Designing a minibinder against an Actinomycetes flavodoxin family protein

The binder covered a largely hydrophobic surface of a flavodoxin family protein from Actinomycetes, comprising an exposed β-strand edge, the helices on either side and nearby loops. The 63-residue minibinder paired its second strand with that edge and laid its second helix alongside. All structures and outcomes here came from a structural model and, though plausible, were not verified by experiment.

Target sequence: MPATSRISVVFYSSTGNLAAMAEAIGKGAAEQGAEVRLRIVPELAPPAAIAANPKWQAFVDEARYETATLDDLEWATGIALGSPTRFGLPAGQLKEFLDTTGGLWFQGKLADKVGTAFTSASTGHGGLESTILAMNNVLYHWGSLVLPSATASGT

Starting binder sequence: RSFIVYFDDGDADAFLRELEAMKDALPKNSRKRELLKILIKEFKNLYELAKENGDDAIAFYIS

Computed backbone of the complex, before any changes:
């Protein structure tokens, strides 16, 4: 019998949408018997920018997620990365956390984990493909487990 | 290799069918099969949330 899977869902959320997506992903994993960590990366925006957007400010005030650490990545057998789309890229807040992983990567402690990524965009913002590919490049360079892939996508 | 799923009914169904087929091709009790079962449920829950919220587009990726 395989050991219990350990899933870390590491995400940035500004207004709560990505947090709801992270919770849905985490619930799905837990329903399959996994241990789950939901971990938000730190906000980096200045207080004035947050205050100018009531939904952003409300999320900052109300959110009660533990902050992601490198231990959460090492602990996991699978990692899900989440970010809103920002100009066709993940938010800088997620990228800042990802930039801290060099030591774990160098030590081989990020290899052979299953990686997934998720993102969203408003109707007017496109760039979902490039954002997902950017997060995938991080997972790929970490040495994520390669699952057999199908080629039916393309739409 | 990787693939991206945009939310519409046809793309999500095709994506799930491929994930299920990959899962079924793996040995029972293998680590990869167990992880894929988890990923399938993660995606299903995400898809249901997107439909409930009327989201225009989200993307999900498996490495």
């Amino acid at each position: 019998m395989p050991a219990t899977s350990r899933i870390s869902v590491v995400f940035y959320s500004s207004t709560g949408n990505l947090a709801a997506m992270a919770e849905a992903i985490g619930k799905g994993a837990a329903e399959q018997g996994a241990e789950v960590r939901l971990r938000i990366v730190p906000e980096l925006a200045p207080p004035a920018a947050i205050a100018a957007n009531p939904k952003w400010q409300a999320f900052v005030d109300e959110a009660r997620y533990e902050t992601a650490t490198l231990d959460d990545l090492e602990w996991a057998t699978g990692i899900a990365l989440g970010s809103p789309t920002r100009f066709g890229l993940p938010a800088g807040q997620l990228k800042e956390f990802l930039d801290t992983t060099g030591g774990l990567w160098f030590q081989g402690k990020l290899a052979d984990k299953v990686g997934t990524a998720f993102t969203s965009a408003s109707t007017g913002h496109g760039g979902l493909e490039s954002t997902i590919l950017a997060m995938n490049n991080v997972l790929y360079h970490w040495g994520s487990l390669v699952l057999p892939s199908a080629t039916a996508s393309g739409t | 290799r990787s693939f991206i799923v945009y939310f519409d009914d046809g793309d999500a169904d095709a994506f799930l069918r491929e994930l299920e087929a990959m899962k079924d091709a793996l040995p029972k009790n293998s680590r990869k099969r167990e992880l894929l079962k988890i990923l399938i449920k993660e995606f299903k829950n995400l898809y249901e949330l997107a439909k409930e919220n009327g989201d225009d587009a989200i993307a999900f990726y498996i490495s």

Each variant was made from, and compared with, the parent sequence, meaning the best design up to that point.

Tyr61Ser, in the binder's second strand, was predicted to bind much more tightly. The tyrosine had lain against the target's Ala117, Ile132, Asn136 and Leu139. Serine gave up some of that packing but still touched Ile132 and kept both the backbone hydrogen bond to Ala117 and a hydrogen bond to Asn136. A small polar side chain probably satisfied Asn136 without crowding the paired strands. This variant became the parent sequence.

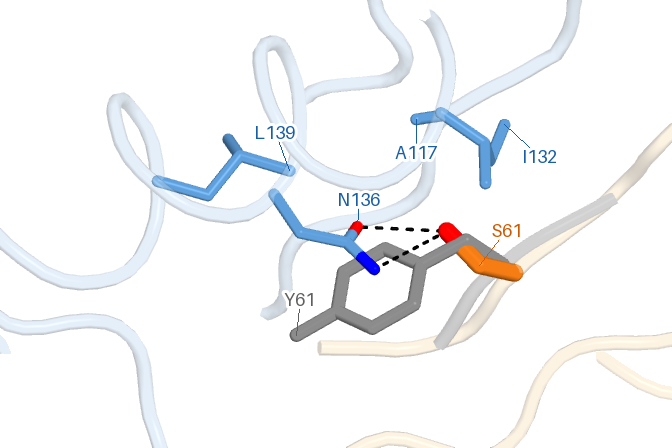
Tyr61Ser, with the old side chain in gray, the new one in orange, and target residues Ala117, Ile132, Asn136 and Leu139 in blue. Here and below, any dashes link polar atoms that lie close in one sampled model; some don't hold up in repeat predictions, and the text doesn't count them.

Leu39Tyr, in the second helix, made predicted binding far weaker. Leucine had rested on Val114 of the target's strand, whereas the variant could not be placed reliably on the target. The larger, hydroxyl-bearing ring may not have fitted this nonpolar spot.

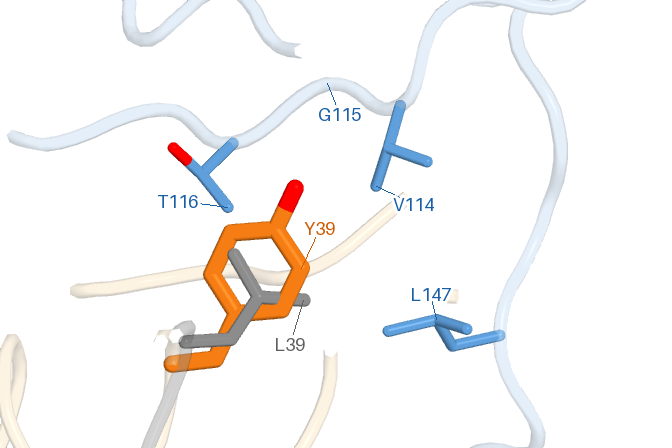
Leu39Tyr with target residues Val114, Gly115, Thr116 and Leu147.

Ile4Val and Phe60Gln, one in each binder strand, were together predicted to be severely damaging. Ile4 had touched the target's Ile132, and Phe60 its Thr116. No dependable arrangement of the complex emerged. Both replacements removed hydrophobic surface, a plausible cause, but their effects could not be separated.

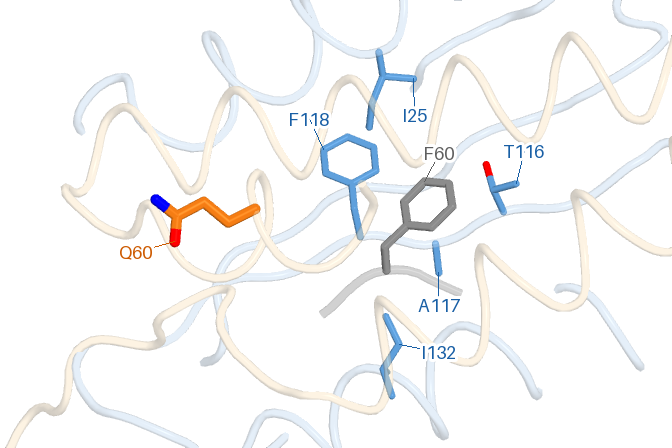
Phe60Gln, laid onto the parent's pose, with target residues Ile25, Thr116, Phe118 and Ile132.

A variant combining Tyr6Arg with Leu39Tyr was predicted to bind much more weakly. In the binder's first strand, Tyr6 had spread across the target's His125, Leu128, Glu129 and Ile132; arginine reached only Leu128. Tyr39 touched target Val114 and Thr116, while binder Ile38 lost target Ile7. Since Leu39Tyr had done badly alone, the arginine's share remained unknown.

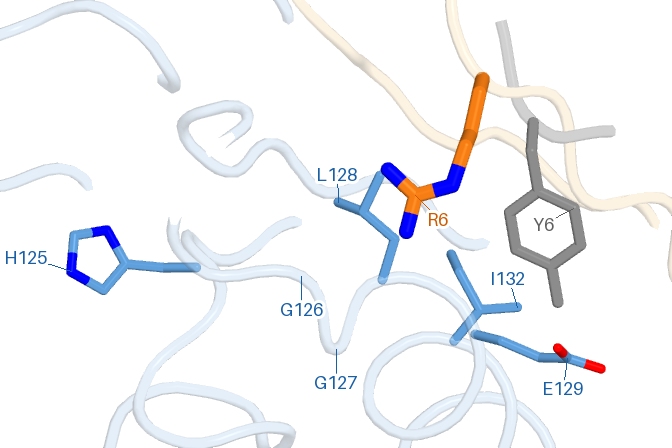
Tyr6Arg with target residues His125, Leu128, Glu129 and Ile132.

With Leu39Phe, predicted binding was far weaker. The ring kept leucine's contact with target Val114 and added Thr116, but further along the helix, binder Lys41 and Asn45 lost packing against target Glu31 and Gly28. Because phenylalanine lacks a hydroxyl, bulk seemed the likelier problem with both aromatic replacements, perhaps through nudging the helix out of place.

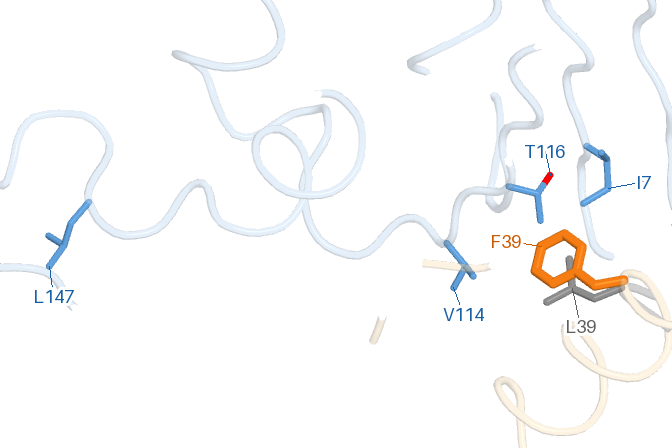
Leu39Phe with target residues Ile7, Val114, Thr116 and Leu147.

Ala59Arg, in the second strand, was predicted to be highly damaging. Alanine had formed a backbone hydrogen bond with target Thr119 and nestled against Ile132. With arginine, the model found no convincing way to dock the binder, suggesting too little room for a long, charged side chain.

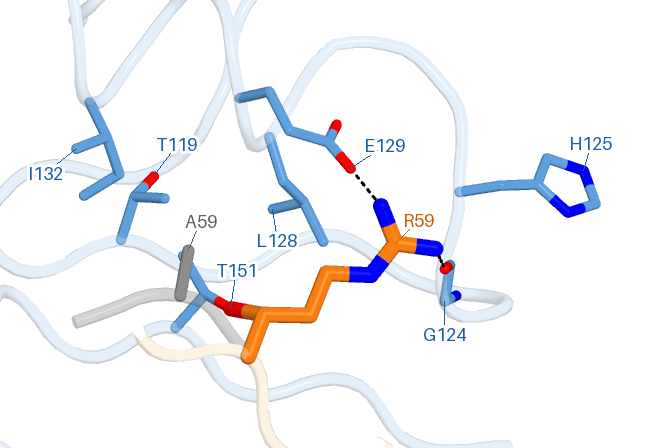
Ala59Arg with target residues Thr119, Leu128, Glu129 and Ile132.

The pair Lys41Ser and Ile58Met was predicted to be advantageous. On the second helix, Lys41 had formed a salt bridge with target Glu31. Serine gave this up, stayed against Gly28 and Gln32, and hydrogen-bonded to the Gly28 backbone. Binder Asn45 meanwhile switched its hydrogen bond from the backbone of target Ala24 to Glu31. On the second strand, Met58 touched target Met21, as isoleucine had. Short polar links may have seated the helix better, although neither replacement was tested alone. Both were carried forward in the new parent sequence.

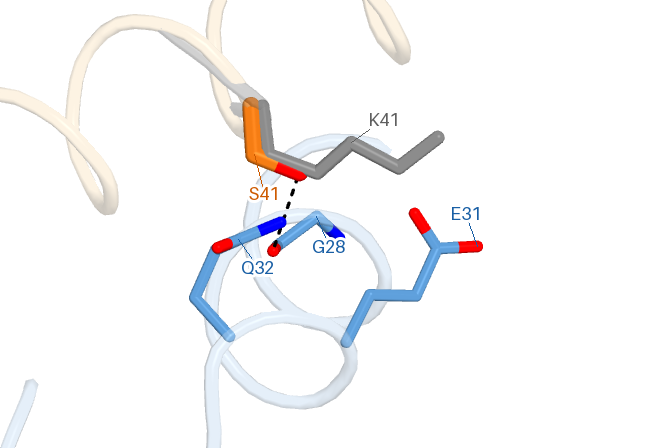
Lys41Ser with target residues Gly28, Glu31 and Gln32.

Leu26Phe together with Asn45Tyr was predicted to bind more weakly. Leu26, in a binder loop, had made no lasting target contact; phenylalanine reached target Pro148, but binder Phe3 and Met22 lost their hold on that proline. Tyr45 kept asparagine's contacts with the target helix, including the Glu31 hydrogen bond, and added packing on Lys27 and Glu31. The new contacts apparently did not make up for those displaced.

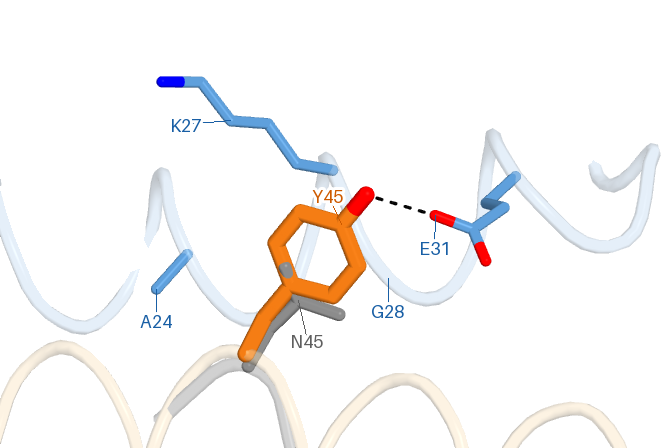
Asn45Tyr with target residues Ala24, Lys27, Gly28 and Glu31.

Predicted binding was weaker for Arg31His plus Leu35Phe, both in the second helix. Arginine had hydrogen-bonded to the backbone of target Asp112, while the shorter histidine made no consistent contact. Leu35 had touched target Val114, and phenylalanine extended to Ile7, Thr77 and Gly78 as well. Either the lost hydrogen bond or the added bulk could have been responsible.

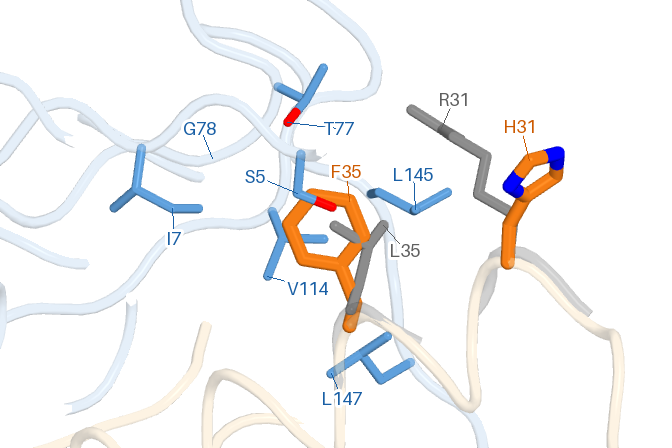
Leu35Phe and Arg31His with target residues Ile7, Thr77, Gly78, Val114 and Leu145.

The variant carrying Tyr6Val and Ile62Met was predicted to bind more weakly. Valine retained the target's His125 and Glu129 but lost Leu128 and Ile132, and binder Asp8 lost its hydrogen bond to His125. In the second strand, methionine exchanged isoleucine's contact with target Thr116 for Leu147. Thinner coverage of the target's hydrophobic side chains was a possible cause, though neither replacement was isolated.

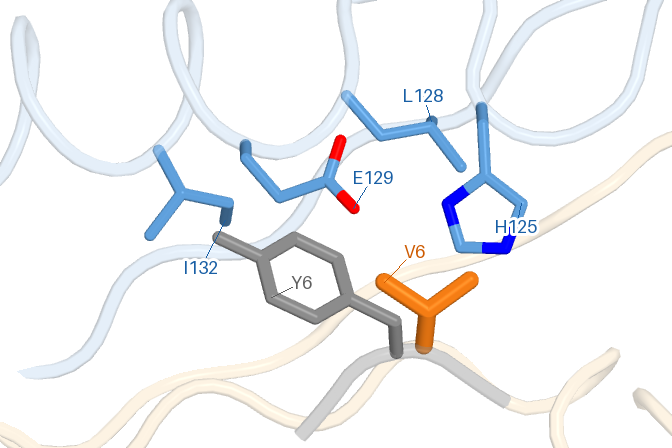
Tyr6Val with target residues His125, Leu128, Glu129 and Ile132.

Asn45Tyr on its own was predicted to be damaging. The ring again added packing on target Lys27 and Glu31 and preserved the Glu31 hydrogen bond, so local contacts did not explain the result. Binder Phe3 and Met22 again left target Pro148, showing that this loss did not require Leu26Phe, and binder Asp9 lost its hydrogen bond to target His125.

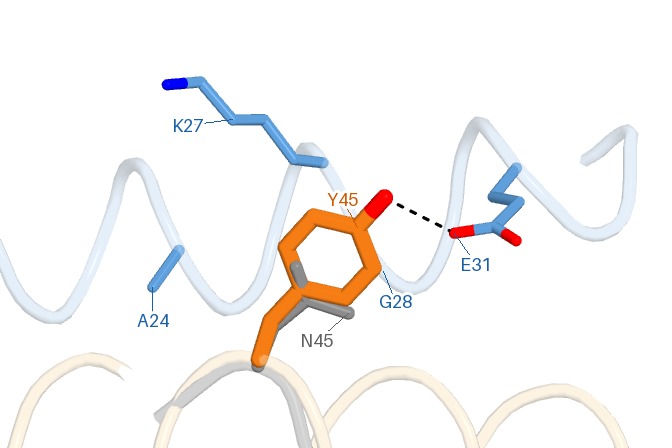
Asn45Tyr with target residues Ala24, Lys27, Gly28 and Glu31.

Met58Phe weakened predicted binding. Phenylalanine kept methionine's contact with target Met21 and added Ser120, but binder Tyr6 and Asp9 lost target His125, and binder Phe3 lost target Pro148. A rigid ring may have suited this end of the paired strand less well than an aliphatic chain.

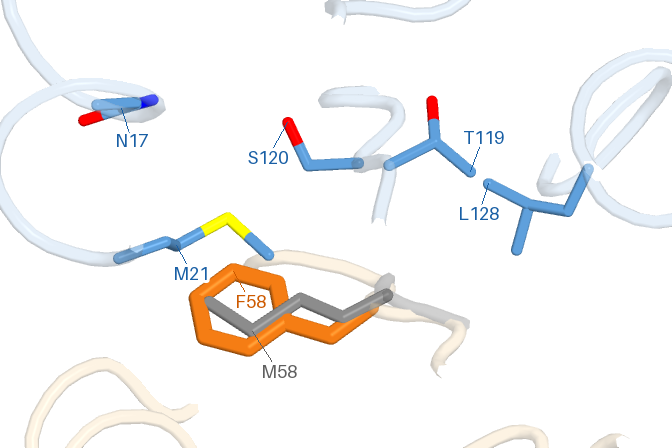
Met58Phe with target residues Asn17, Met21, Thr119 and Ser120.

Ser63His, at the binder's C-terminus, was predicted to bind more weakly. Histidine preserved the backbone hydrogen bond to target Gly115 and the contact with Leu139, trading packing on Gly115 for Tyr140 and Ser144. Binder Tyr6 and Asp9 lost target His125 here too, hinting that the larger residue disturbed the fit some distance away.

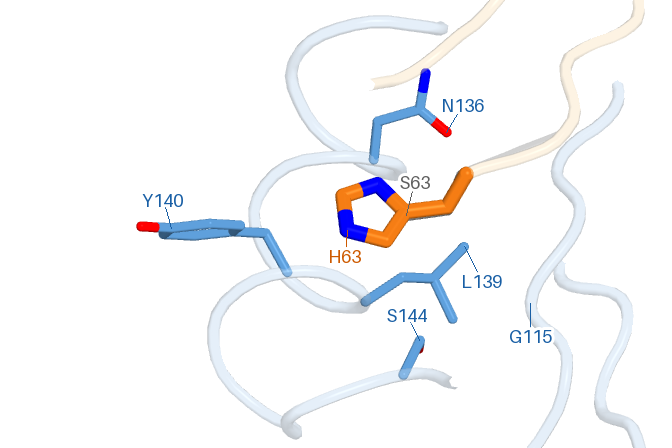
Ser63His with target residues Gly115, Leu139, Tyr140 and Ser144.

Tyr6Asp with Glu42Asp left predicted binding much weaker. Asp6 hydrogen-bonded to target His125 but gave up Leu128, Glu129 and Ile132, while binder Asp8 and Asp9 lost their own bonds to His125. On the second helix, Asp42 still touched target Ile25 but replaced packing on Ala29 with a hydrogen bond to its backbone. Lost nonpolar contact and a negative charge near target Glu129 may both have contributed.

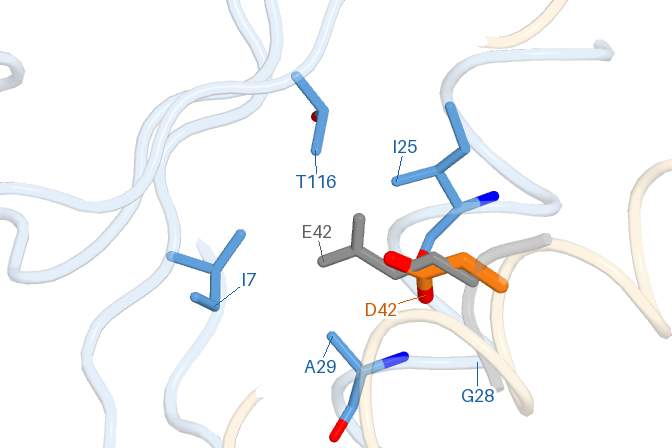
Glu42Asp with target residues Ile25, Gly28, Ala29 and Thr116.

Asp9Phe and Leu46Arg were jointly predicted to be very damaging. Asp9, in a binder loop, had hydrogen-bonded to target His125, and Leu46, in the second helix, had covered target Met21 and Ile25. The variant's position on the target was too uncertain to assign contacts. Putting a charge on that greasy patch was a likely liability, but the lost hydrogen bond could also have mattered.

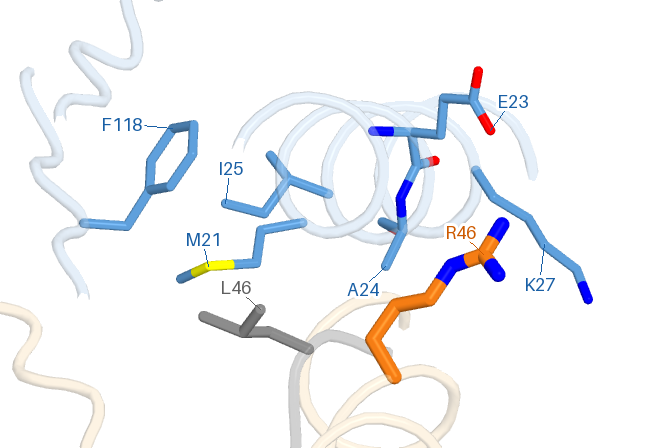
Leu46Arg, laid onto the parent's pose, with target residues Met21, Ala24, Ile25 and Phe118.

Phe60Met combined with Ser61Tyr was predicted to bind far more weakly. The binder shifted on the target. Methionine kept phenylalanine's contact with target Thr116 but lost Ile25, and the restored tyrosine pressed against target Ile132 and Asn136 without serine's hydrogen bond to Asn136. This agreed with the earlier preference for serine, although Phe60Met may have added to the loss.

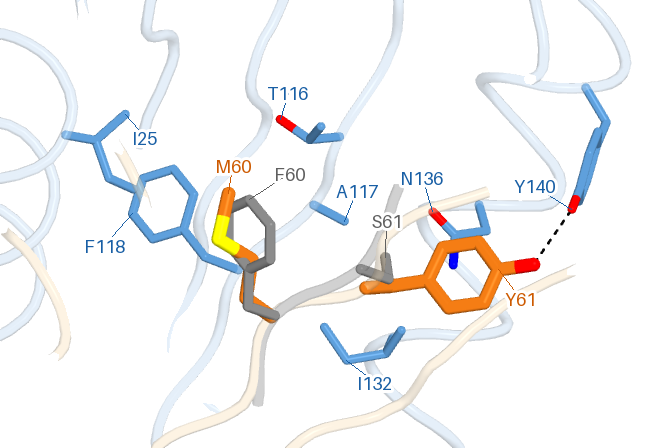
Ser61Tyr and Phe60Met with target residues Ile25, Thr116, Ala117, Ile132 and Asn136.

The best design overall carried Lys41Ser, Ile58Met and Tyr61Ser. It was predicted to bind much more tightly than the starting binder, with a confidently modelled interface.

Final binder sequence: RSFIVYFDDGDADAFLRELEAMKDALPKNSRKRELLKILISEFKNLYELAKENGDDAMAFSIS

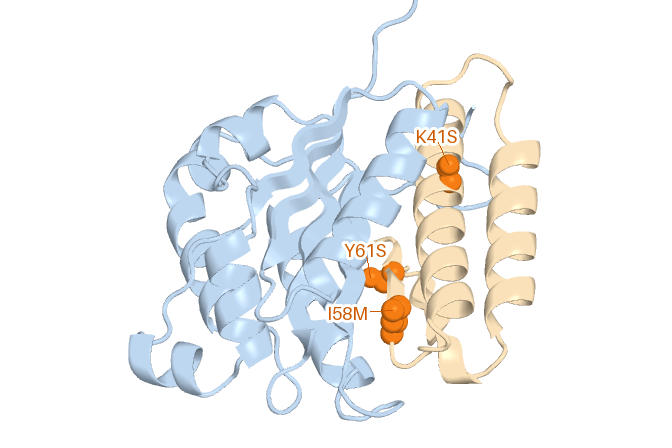
The final complex, with the target in pale blue, the binder in pale orange and the side chains that differ from the start as orange spheres.

The predictions favored a binder strand, residues 57 to 63, paired with the backbone of target Gly115, Ala117, Thr119 and Ala121. Along it, they preferred small side chains at 59, 61 and 63, especially a serine at 61 bonding to target Asn136, and an aliphatic chain at 58. On the second helix, they favored leucine over aromatic rings at 39, facing target Val114, and a compact asparagine at 45, near target Glu31.

Evidence from paired replacements, and therefore less certain, supported binder Ser41 against target Gly28, Leu46 and Phe60 over target Ile25, and Tyr6 across target Leu128 and Ile132. Binder Asp8 and Asp9 anchored target His125, a link often lost in variants predicted to be weaker. The changes to avoid were charge on the hydrophobic patches and extra bulk in snug positions, where larger side chains often gained local contacts while predicted binding weakened.